User: The site to be covered on IbaG/YrbA, a BolA-like acid stress protein from Gammaproteobacteria, is chemically mixed. Oily side chains lie beside glutamines, a histidine and positively charged groups, so a binder must bury greasy surface without stranding the polar groups. The binder here is a nanobody, and both chains are numbered sequentially from their first residue.

Target: MSADEVKALLEQALPDTTFEVEGGGAKFSVRAIGDIFAGKRPVQRQQTIYGVLNDKIASGEIHAVTMALFTPDEWSAQEN

Starting nanobody: QVQLVESGGGSVQAGGSLRLSCVASGDLLYIPIFGWFRQAPGKEREGVAALHLVINATYYADSVKGRFTVSLDNAKNTVYLQMNSLKPEDTALYYCAATKEVTLRVLPIEEYLYWGQGTQVTVSA

The two are predicted to dock like this:
């Protein structure tokens, strides 16, 4: 899969969340910014993204994903 | 910056048990997978067990299934490897490892980014 295809899957499933996806071959890095992560612990946030990508990970179209998952408030604090 | 420190190794007679501990510290945010590896003298380092926190699953090499159990104590940031019914073939230096990648390939060595220094396990006949 391409990074653009991974991004499209994520955007289709989670339309209120902002994604940046890098990578190729079968390894990808995902940055996501969304209110959906509010009140969720890190593992729960990863589970949300995994739930969208699980079929592609199981098939081997995605080999591995690194995740950076923020609420909008958390992301704004990073930019300062 | 993840640091892993193993302990609990030692000498035991065949049929005995040991529990290895791996204390994790540093930036533990978004660590989906912990693994245990071992290296016997003259052999390549091999995956023994792994704990996948995102899918809540455990994985074992065929040679240790039914004898070894991996677990995590979140309060202590400690990963355990319970080793029962030990055999002389289990003699090795045991390593704790971690990765930030979400993957289903949890036993290959190349998937792991952070490593401990190892703890020796010796099983006498």
């Amino acid at each position: 899969m391409s990074a653009d295809e991974v991004k499209a899957l994520l955007e289709q499933a989670l339309p209120d969340t902002t994604f940046e996806v890098e990578g190729g071959g079968a390894k990808f890095s995902v940055r996501a910014i969304g209110d959906i992560f509010a009140g969720k612990r890190p593992v729960q946030r990863q589970q949300t993204i995994y739930g969208v990508l699980n079929d592609k990970i199981a098939s081997g179209e995605i080999h591995a994903v690194t995740m950076a998952l923020f609420t909008p408030d958390e992301w704004s604090a990073q930019e300062n | 910056q993840v640091q892993l420190v193993e302990s609990g190794g030692g000498s035991v007679q065949a049929g005995g048990s040991l529990r290895l501990s791996c204390v994790a510290s540093g930036d533990l945010l978004y660590i989906p997978i912990f693994g245990w590896f071992r290296q016997a003298p003259g052999k390549e380092r091999e995956g023994v067990a792994a704990l996948h926190l995102v899918i809540n699953a455990t994985y074992y090499a065929d040679s240790v299934k039914g004898r070894f159990t991996v677990s995590l104590d979140n309060a202590k940031n400690t990963v355990y490897l319970q080793m029962n019914s030990l055999k002389p073939e289990d003699t090795a230096l045991y390593y704790c490892a971690a990765t930030k990648e979400v993957t289903l390939r949890v036993l290959p060595i190349e998937e792991y980014l952070y490593w401990g220094q190892g703890t020796q396990v010796t099983v006498s006949a």

How should the comparisons be read?

Model: Every structure, gain, loss and tie discussed here is a computed estimate, not a laboratory measurement. Each trial is compared with the running best, which changes only when a variant outranks it.

User: Trial 1 is Val54Ile, in CDR2. Val54 touches the target's Gln46, Gln47 and Tyr50, and its backbone hydrogen-bonds to Gln47. What happens?

Model: The variant ranks better in the prediction and becomes the running best. Ile54 keeps all of those contacts, backbone bond included. The likely gain is a slightly larger nonpolar side chain covering more of the same surface.

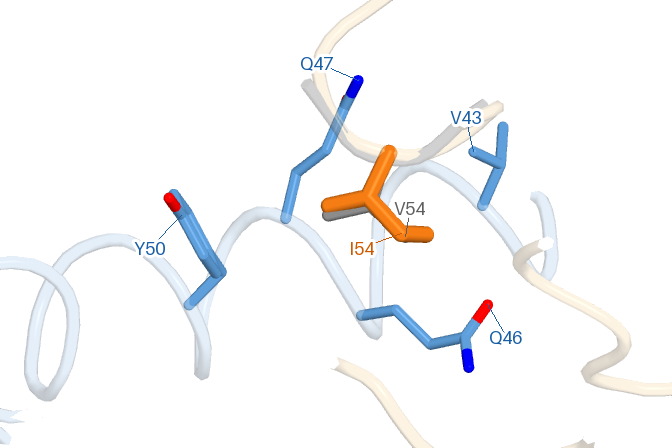
Close-up of Val54Ile, with the old side chain gray, the new one orange and the target's Val43, Gln46, Gln47 and Tyr50 blue. Throughout, dashed lines are the polar contacts of just the one model drawn; the text counts only contacts that most of the models share.

User: Trial 2 pairs Ile54Thr with Val102Phe. Ile54 has the contacts just described. Val102, in CDR3, lies against the target's Tyr50 and Met67 and pairs backbone to backbone with Val65.

Model: Predicted affinity falls sharply, and the running best stays. The model no longer places the binder reliably, so there are no new contacts to interpret. Thr54 is more polar and Phe102 bulkier; either could be at fault, and this trial cannot separate them.

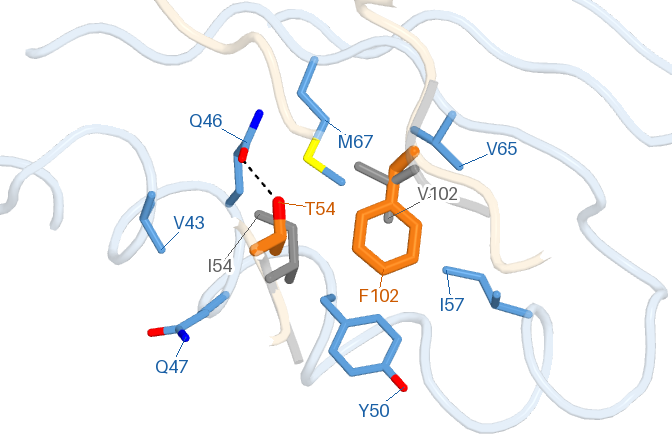
Close-up of Val102Phe and Ile54Thr, with the target's Val43, Gln46, Gln47, Tyr50, Ile57, Val65 and Met67.

User: Trial 3 is Leu104Met, in CDR3. Leu104 rests against Ile57 and Ala58 of the target.

Model: This one scores below the running best, which is kept. Met104 still meets Ile57 but loses Ala58. The reduced nonpolar contact probably contributes.

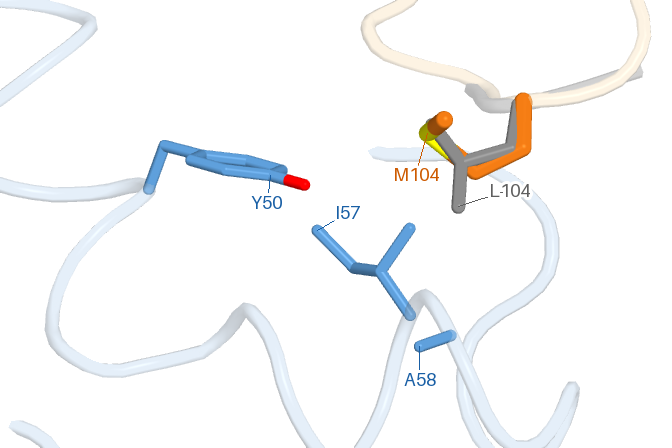
Close-up of Leu104Met, with the target's Tyr50, Ile57 and Ala58.

User: Trial 4 combines Pro32Tyr in CDR1 with Glu111Tyr in CDR3. Pro32 only grazes the target's Gln46, while Glu111 contacts His63 and hydrogen-bonds to it.

Model: The pair comes out far behind in the prediction and is dropped. No dependable pose remains. Replacing Glu111 removes a negative charge from a site containing Lys27 and His63, which may hurt, but Pro32Tyr could be equally responsible.

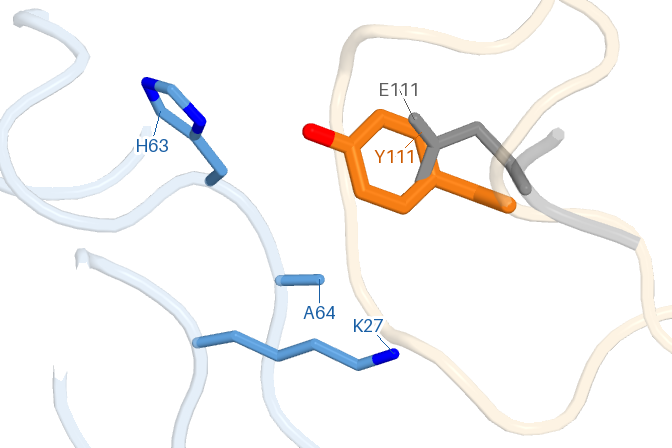
Close-up of Glu111Tyr, with the target's Lys27, His63 and Ala64.

User: Trial 5 joins Tyr30Met in CDR1 to Val102Tyr in CDR3. Tyr30 touches the target's Pro42, Gln46 and Leu69, and its side chain hydrogen-bonds to the backbone of Leu69. Val102 still has its contacts with Tyr50, Met67 and Val65.

Model: Together they are predicted to destabilize the complex badly, so the running best is unchanged. The binding pose is again unreliable. One change removes a hydrogen-bonding side chain and the other adds bulk; the pair alone does not say which matters.

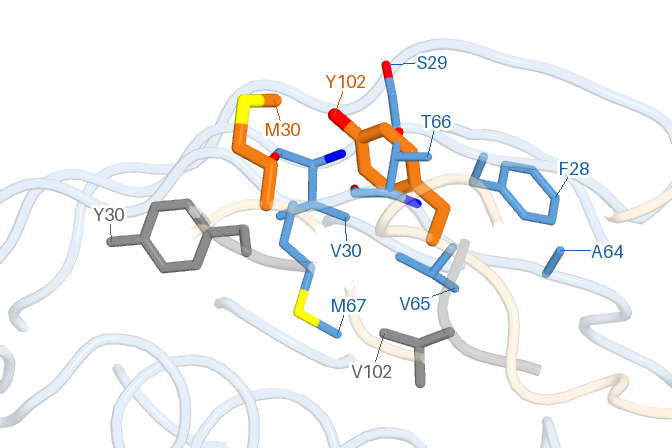
Close-up of Val102Tyr and Tyr30Met, the variant laid onto the earlier design's pose, with the target's Phe28, Ser29, Val30, Ala64, Val65, Thr66 and Met67.

User: Trial 6 makes Pro32Asn and Ile54Pro together. Pro32 has its slight contact with Gln46; Ile54 covers Gln46, Gln47 and Tyr50, with its backbone bonded to Gln47.

Model: The variant ranks far worse, and neither substitution is carried forward. The model finds no trustworthy placement. Proline restricts the backbone and could disturb the bond at position 54, though Pro32Asn was changed too and may share the blame.

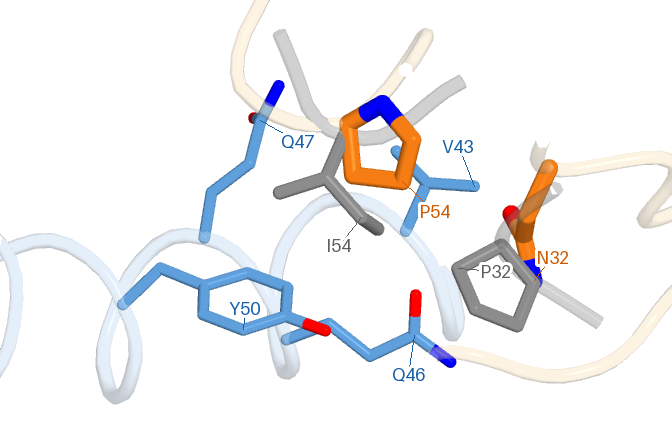
Close-up of Ile54Pro and Pro32Asn, with the target's Val43, Gln46, Gln47 and Tyr50.

User: Trial 7 pairs Leu29Ala in CDR1 with Lys100Arg in CDR3. Leu29 touches the target's Pro42, and Lys100 has only marginal contact with Val65 and Thr66.

Model: Here the pair comes out ahead in the prediction, and both substitutions enter the running best. Ala29 still meets Pro42, and Arg100 remains marginal, keeping the positive charge. The listed contacts do not explain the gain, nor can it be assigned to either change.

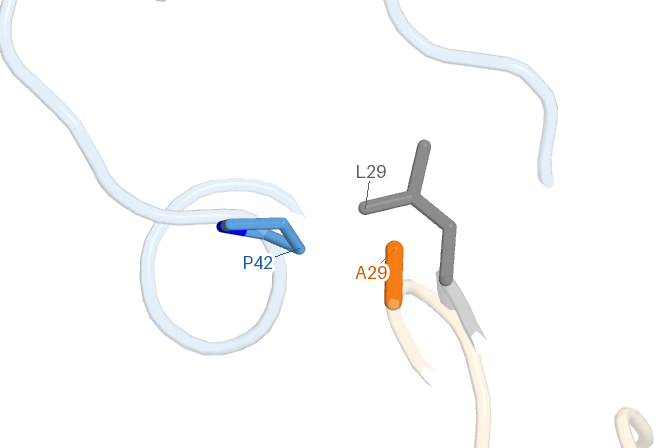
Close-up of Leu29Ala, with the target's Pro42.

User: Trial 8 is Ile55Ala, in CDR2, where Ile55 lies against the target's Tyr50.

Model: Predicted affinity falls, and Ile55 is retained. Ala55 still reaches Tyr50, but its smaller side chain probably buries less nonpolar surface there.

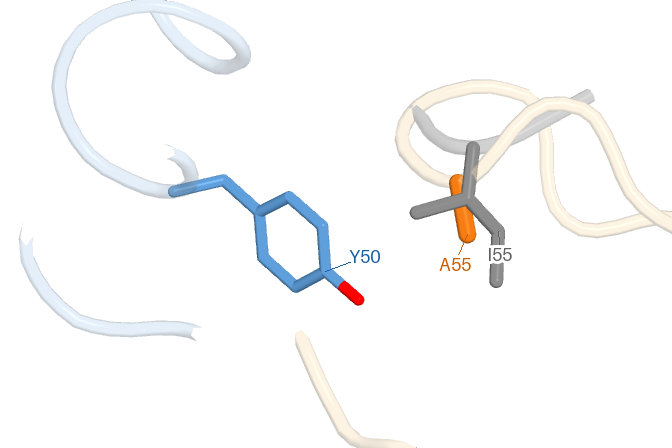
Close-up of Ile55Ala, with the target's Tyr50.

User: Trial 9 has Ile55Leu with Leu104Phe. Ile55 contacts Tyr50, and Leu104 contacts Ile57 and Ala58, all on the target.

Model: The double variant scores far below the running best, which stands. No reliable pose survives. Phe104 is bulkier and may not fit, whereas Ile55Leu only changes the branching of the side chain; still, the trial leaves their separate effects unresolved.

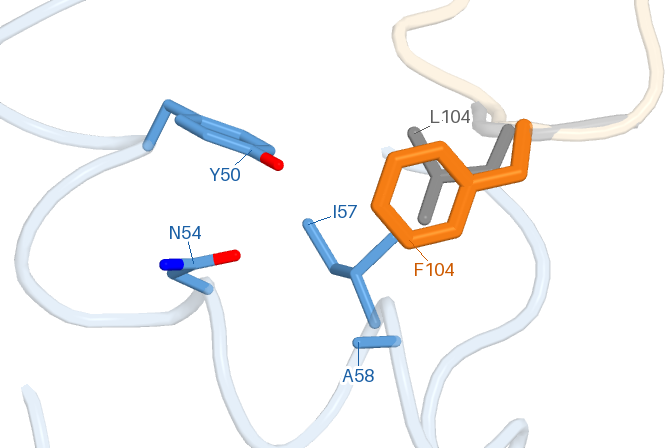
Close-up of Leu104Phe, with the target's Tyr50, Asn54, Ile57 and Ala58.

User: Trial 10 is Val102Trp alone. Val102 touches Tyr50 and Met67 and shares a backbone-to-backbone bond with Val65.

Model: It is predicted to destabilize the complex by a large margin, so Val102 stays. Trp102 keeps those contacts and adds side-chain contact with Ile57 and Val65. Elsewhere, though, the binder's Leu104 loses Ala58 and Glu111 loses its hydrogen bond to His63. The large ring system may be displacing its neighbors.

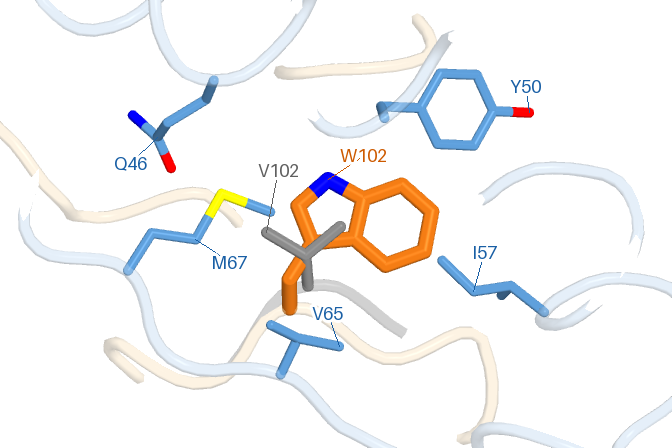
Close-up of Val102Trp, with the target's Gln46, Tyr50, Ile57, Val65 and Met67.

User: Trial 11 is Val102Ser, at the same position and with the same original contacts to Tyr50, Met67 and Val65.

Model: This variant also ranks far worse and is not kept. The pose becomes unreliable. Serine is smaller and more polar than valine, a probable mismatch for the nonpolar contact with Met67.

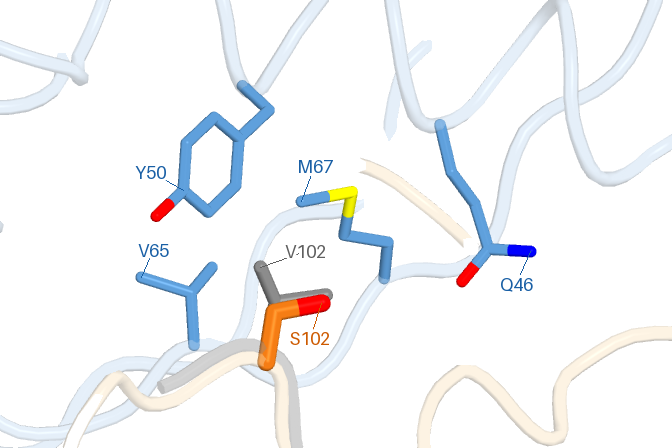
Close-up of Val102Ser, with the target's Gln46, Tyr50, Val65 and Met67.

User: Trial 12 is Asn56Glu, in CDR2. Asn56 makes only faint contact with the target's Gln47.

Model: The two designs are predicted to be about level, so the running best keeps Asn56. Glu56 has the same faint contact, and a residue so lightly engaged probably has little influence here.

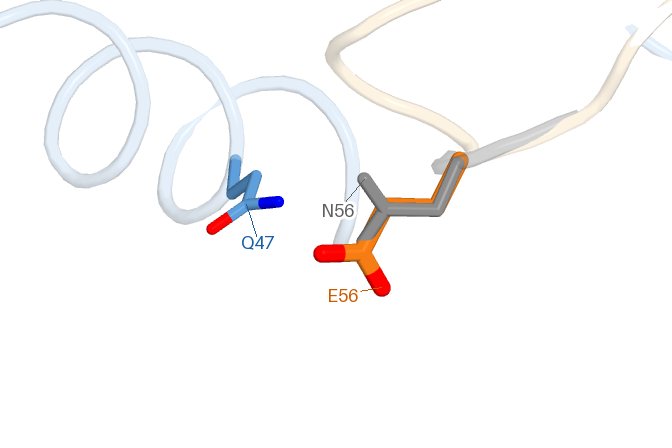
Close-up of Asn56Glu, with the target's Gln47.

User: Trial 13 is Arg105Tyr, in CDR3. Arg105 contacts the target's His63 and hydrogen-bonds to it.

Model: Tyr105 scores above Arg105 in the prediction and joins the running best. It loses the hydrogen bond but still lies against His63. Contact between two aromatic side chains may suit this spot better than a positively charged one.

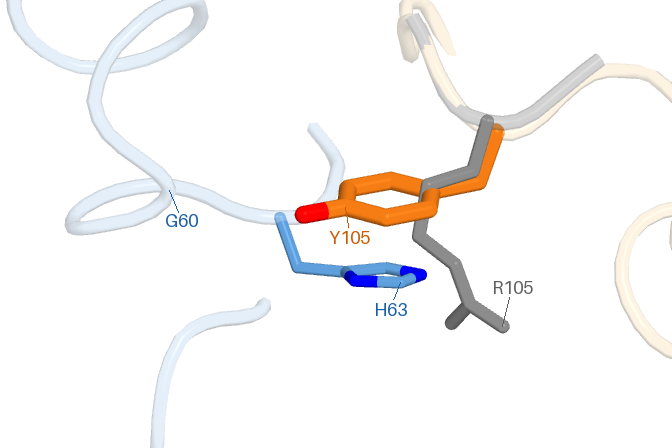
Close-up of Arg105Tyr, with the target's Gly60 and His63.

User: Trial 14 is Ala29Val, in CDR1, where Ala29 touches the target's Pro42.

Model: The substitution comes out behind in the prediction, and Ala29 remains. Val29 makes the same contact with Pro42, so the contacts do not account for the loss. Its extra bulk may be unwelcome.

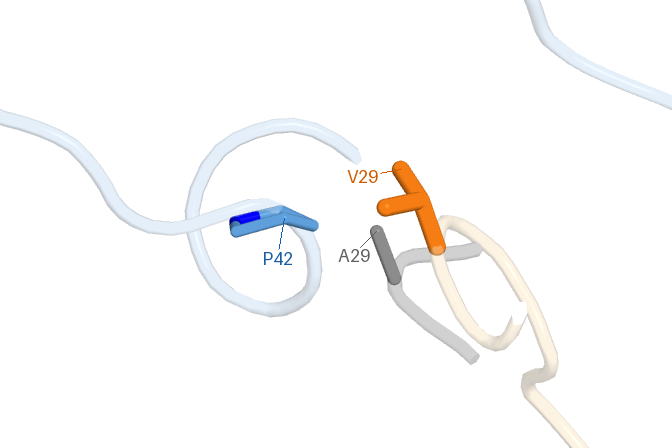
Close-up of Ala29Val, with the target's Pro42.

User: Trial 15 combines Leu53Glu in CDR2 with Leu104Ile in CDR3. Leu53 skims the target's Val43 and Gln47; Leu104 rests on Ile57 and Ala58.

Model: Predicted affinity drops steeply, and both leucines stay. Yet both new residues keep the listed contacts, which therefore do not explain the fall. A charged Glu53 beside Val43 is one plausible problem, but the effect of Leu104Ile is not isolated.

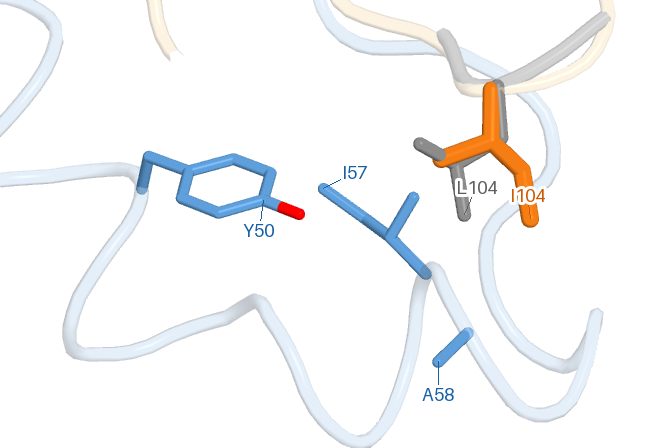
Close-up of Leu104Ile, with the target's Tyr50, Ile57 and Ala58.

User: Trial 16 takes Tyr30Met by itself. Tyr30 touches Pro42, Gln46 and Leu69, with its side chain bonded to the backbone of Leu69.

Model: It ranks about equal to the running best, which keeps Tyr30. Met30 loses the hydrogen bond but holds all three contacts, so nonpolar contact may largely compensate.

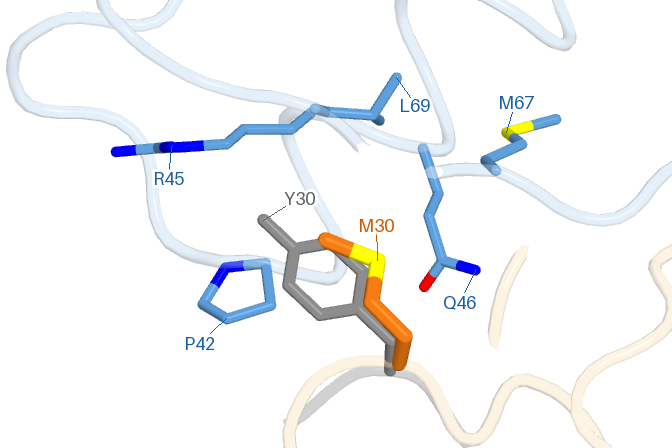
Close-up of Tyr30Met, with the target's Pro42, Arg45, Gln46, Met67 and Leu69.

User: Trial 17 takes Val102Tyr by itself, replacing the valine that meets Tyr50 and Met67 and pairs with Val65.

Model: The complex is predicted to be strongly destabilized, and Val102 is kept. Tyr102 retains those interactions and adds side-chain contact with Val65, but Ile54 shifts from Tyr50 to Val43 and Glu101 loses contact with Thr66. Excess bulk is the likely cause. With trial 16, this suggests that Val102Tyr accounts for most of the loss in trial 5.

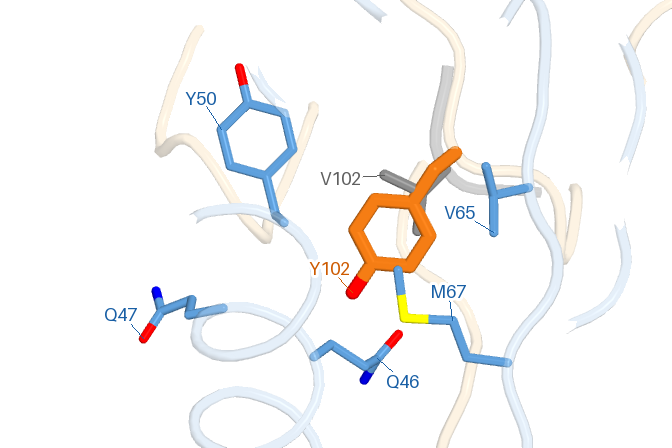
Close-up of Val102Tyr, with the target's Gln46, Gln47, Tyr50, Val65 and Met67.

User: Trial 18 is Leu53Phe, in CDR2. Leu53 has slight contact with the target's Val43 and Gln47.

Model: Phe53 ranks far worse and is not adopted. It keeps the slight touch on Val43 and loses the one on Gln47. So small a change hardly explains so large a drop, though the bulkier ring may fit poorly.

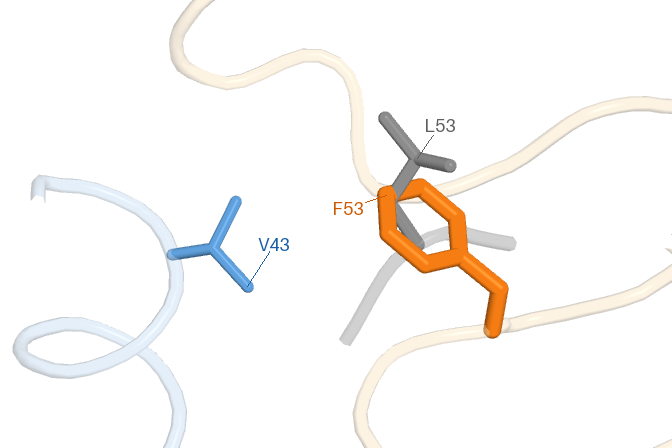
Close-up of Leu53Phe, with the target's Val43.

User: Trial 19 is Tyr30His, again replacing the residue that touches Pro42, Gln46 and Leu69 and bonds to the Leu69 backbone.

Model: This scores below the running best in the prediction, so Tyr30 remains. His30 keeps only Gln46, and the binder's Ala29 also loses Pro42. The smaller, more polar ring probably covers the oily surface less well.

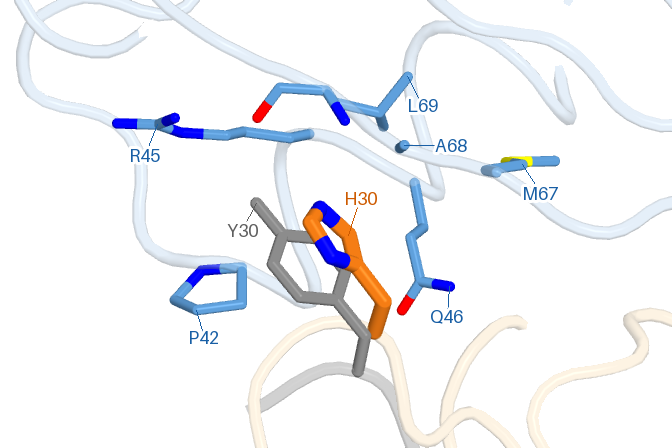
Close-up of Tyr30His, with the target's Pro42, Arg45, Gln46, Met67, Ala68 and Leu69.

User: Which design stands as the overall best?

Model: It is the design from trial 13, carrying Val54Ile, Leu29Ala, Lys100Arg and Arg105Tyr. It ranks far better than the start in the prediction, with a confidently modelled interface.

Final nanobody: QVQLVESGGGSVQAGGSLRLSCVASGDLAYIPIFGWFRQAPGKEREGVAALHLIINATYYADSVKGRFTVSLDNAKNTVYLQMNSLKPEDTALYYCAATREVTLYVLPIEEYLYWGQGTQVTVSA

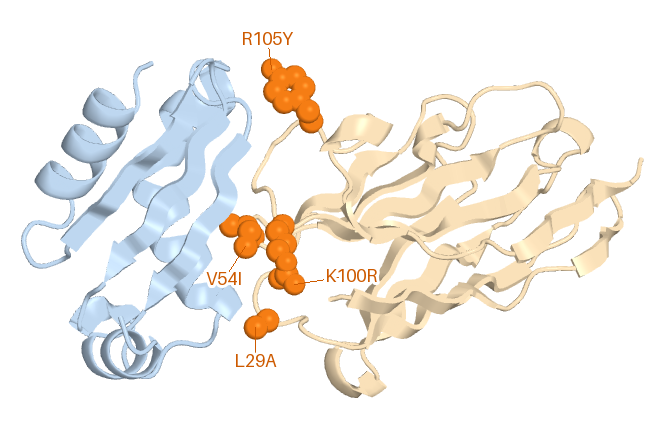
The whole final complex, with the target pale blue, the binder pale orange and the side chains that differ from the start shown as orange spheres.

User: What, then, does this target want from a binder?

Model: The predictions favor a compact nonpolar core. Val102 is its most sensitive position: serine, tyrosine and tryptophan each cost a great deal alone, and phenylalanine failed within a pair. A mid-sized aliphatic residue is the choice there, even though larger rings can add contacts.

Around it, isoleucine at 54 is favored over valine beside Gln46, Gln47 and Tyr50, with its backbone bond to Gln47 kept. Isoleucine at 55 beats alanine against Tyr50, and leucine at 104 beats methionine against Ile57 and Ala58. The other replacements at these three positions were tried only in losing pairs, so their individual costs remain open.

At the edges, position 30 needs a side chain that covers Pro42 and Leu69: tyrosine and methionine do so about equally well, histidine less well. Alanine is preferred to valine at 29, although its gain over leucine arrived together with Lys100Arg. Tyrosine suits 105, facing His63. Leu53 is best left alone, since phenylalanine is costly there, while position 56 tolerates either asparagine or glutamate.

Glu101 and Glu111 both form modelled salt bridges with Lys27 in the final design, and Glu111 also hydrogen-bonds to His63. Keeping these acids is sensible, but neither was tested alone. Above all, the predictions advise against adding bulk at 102 or judging a substitution by its contacts alone.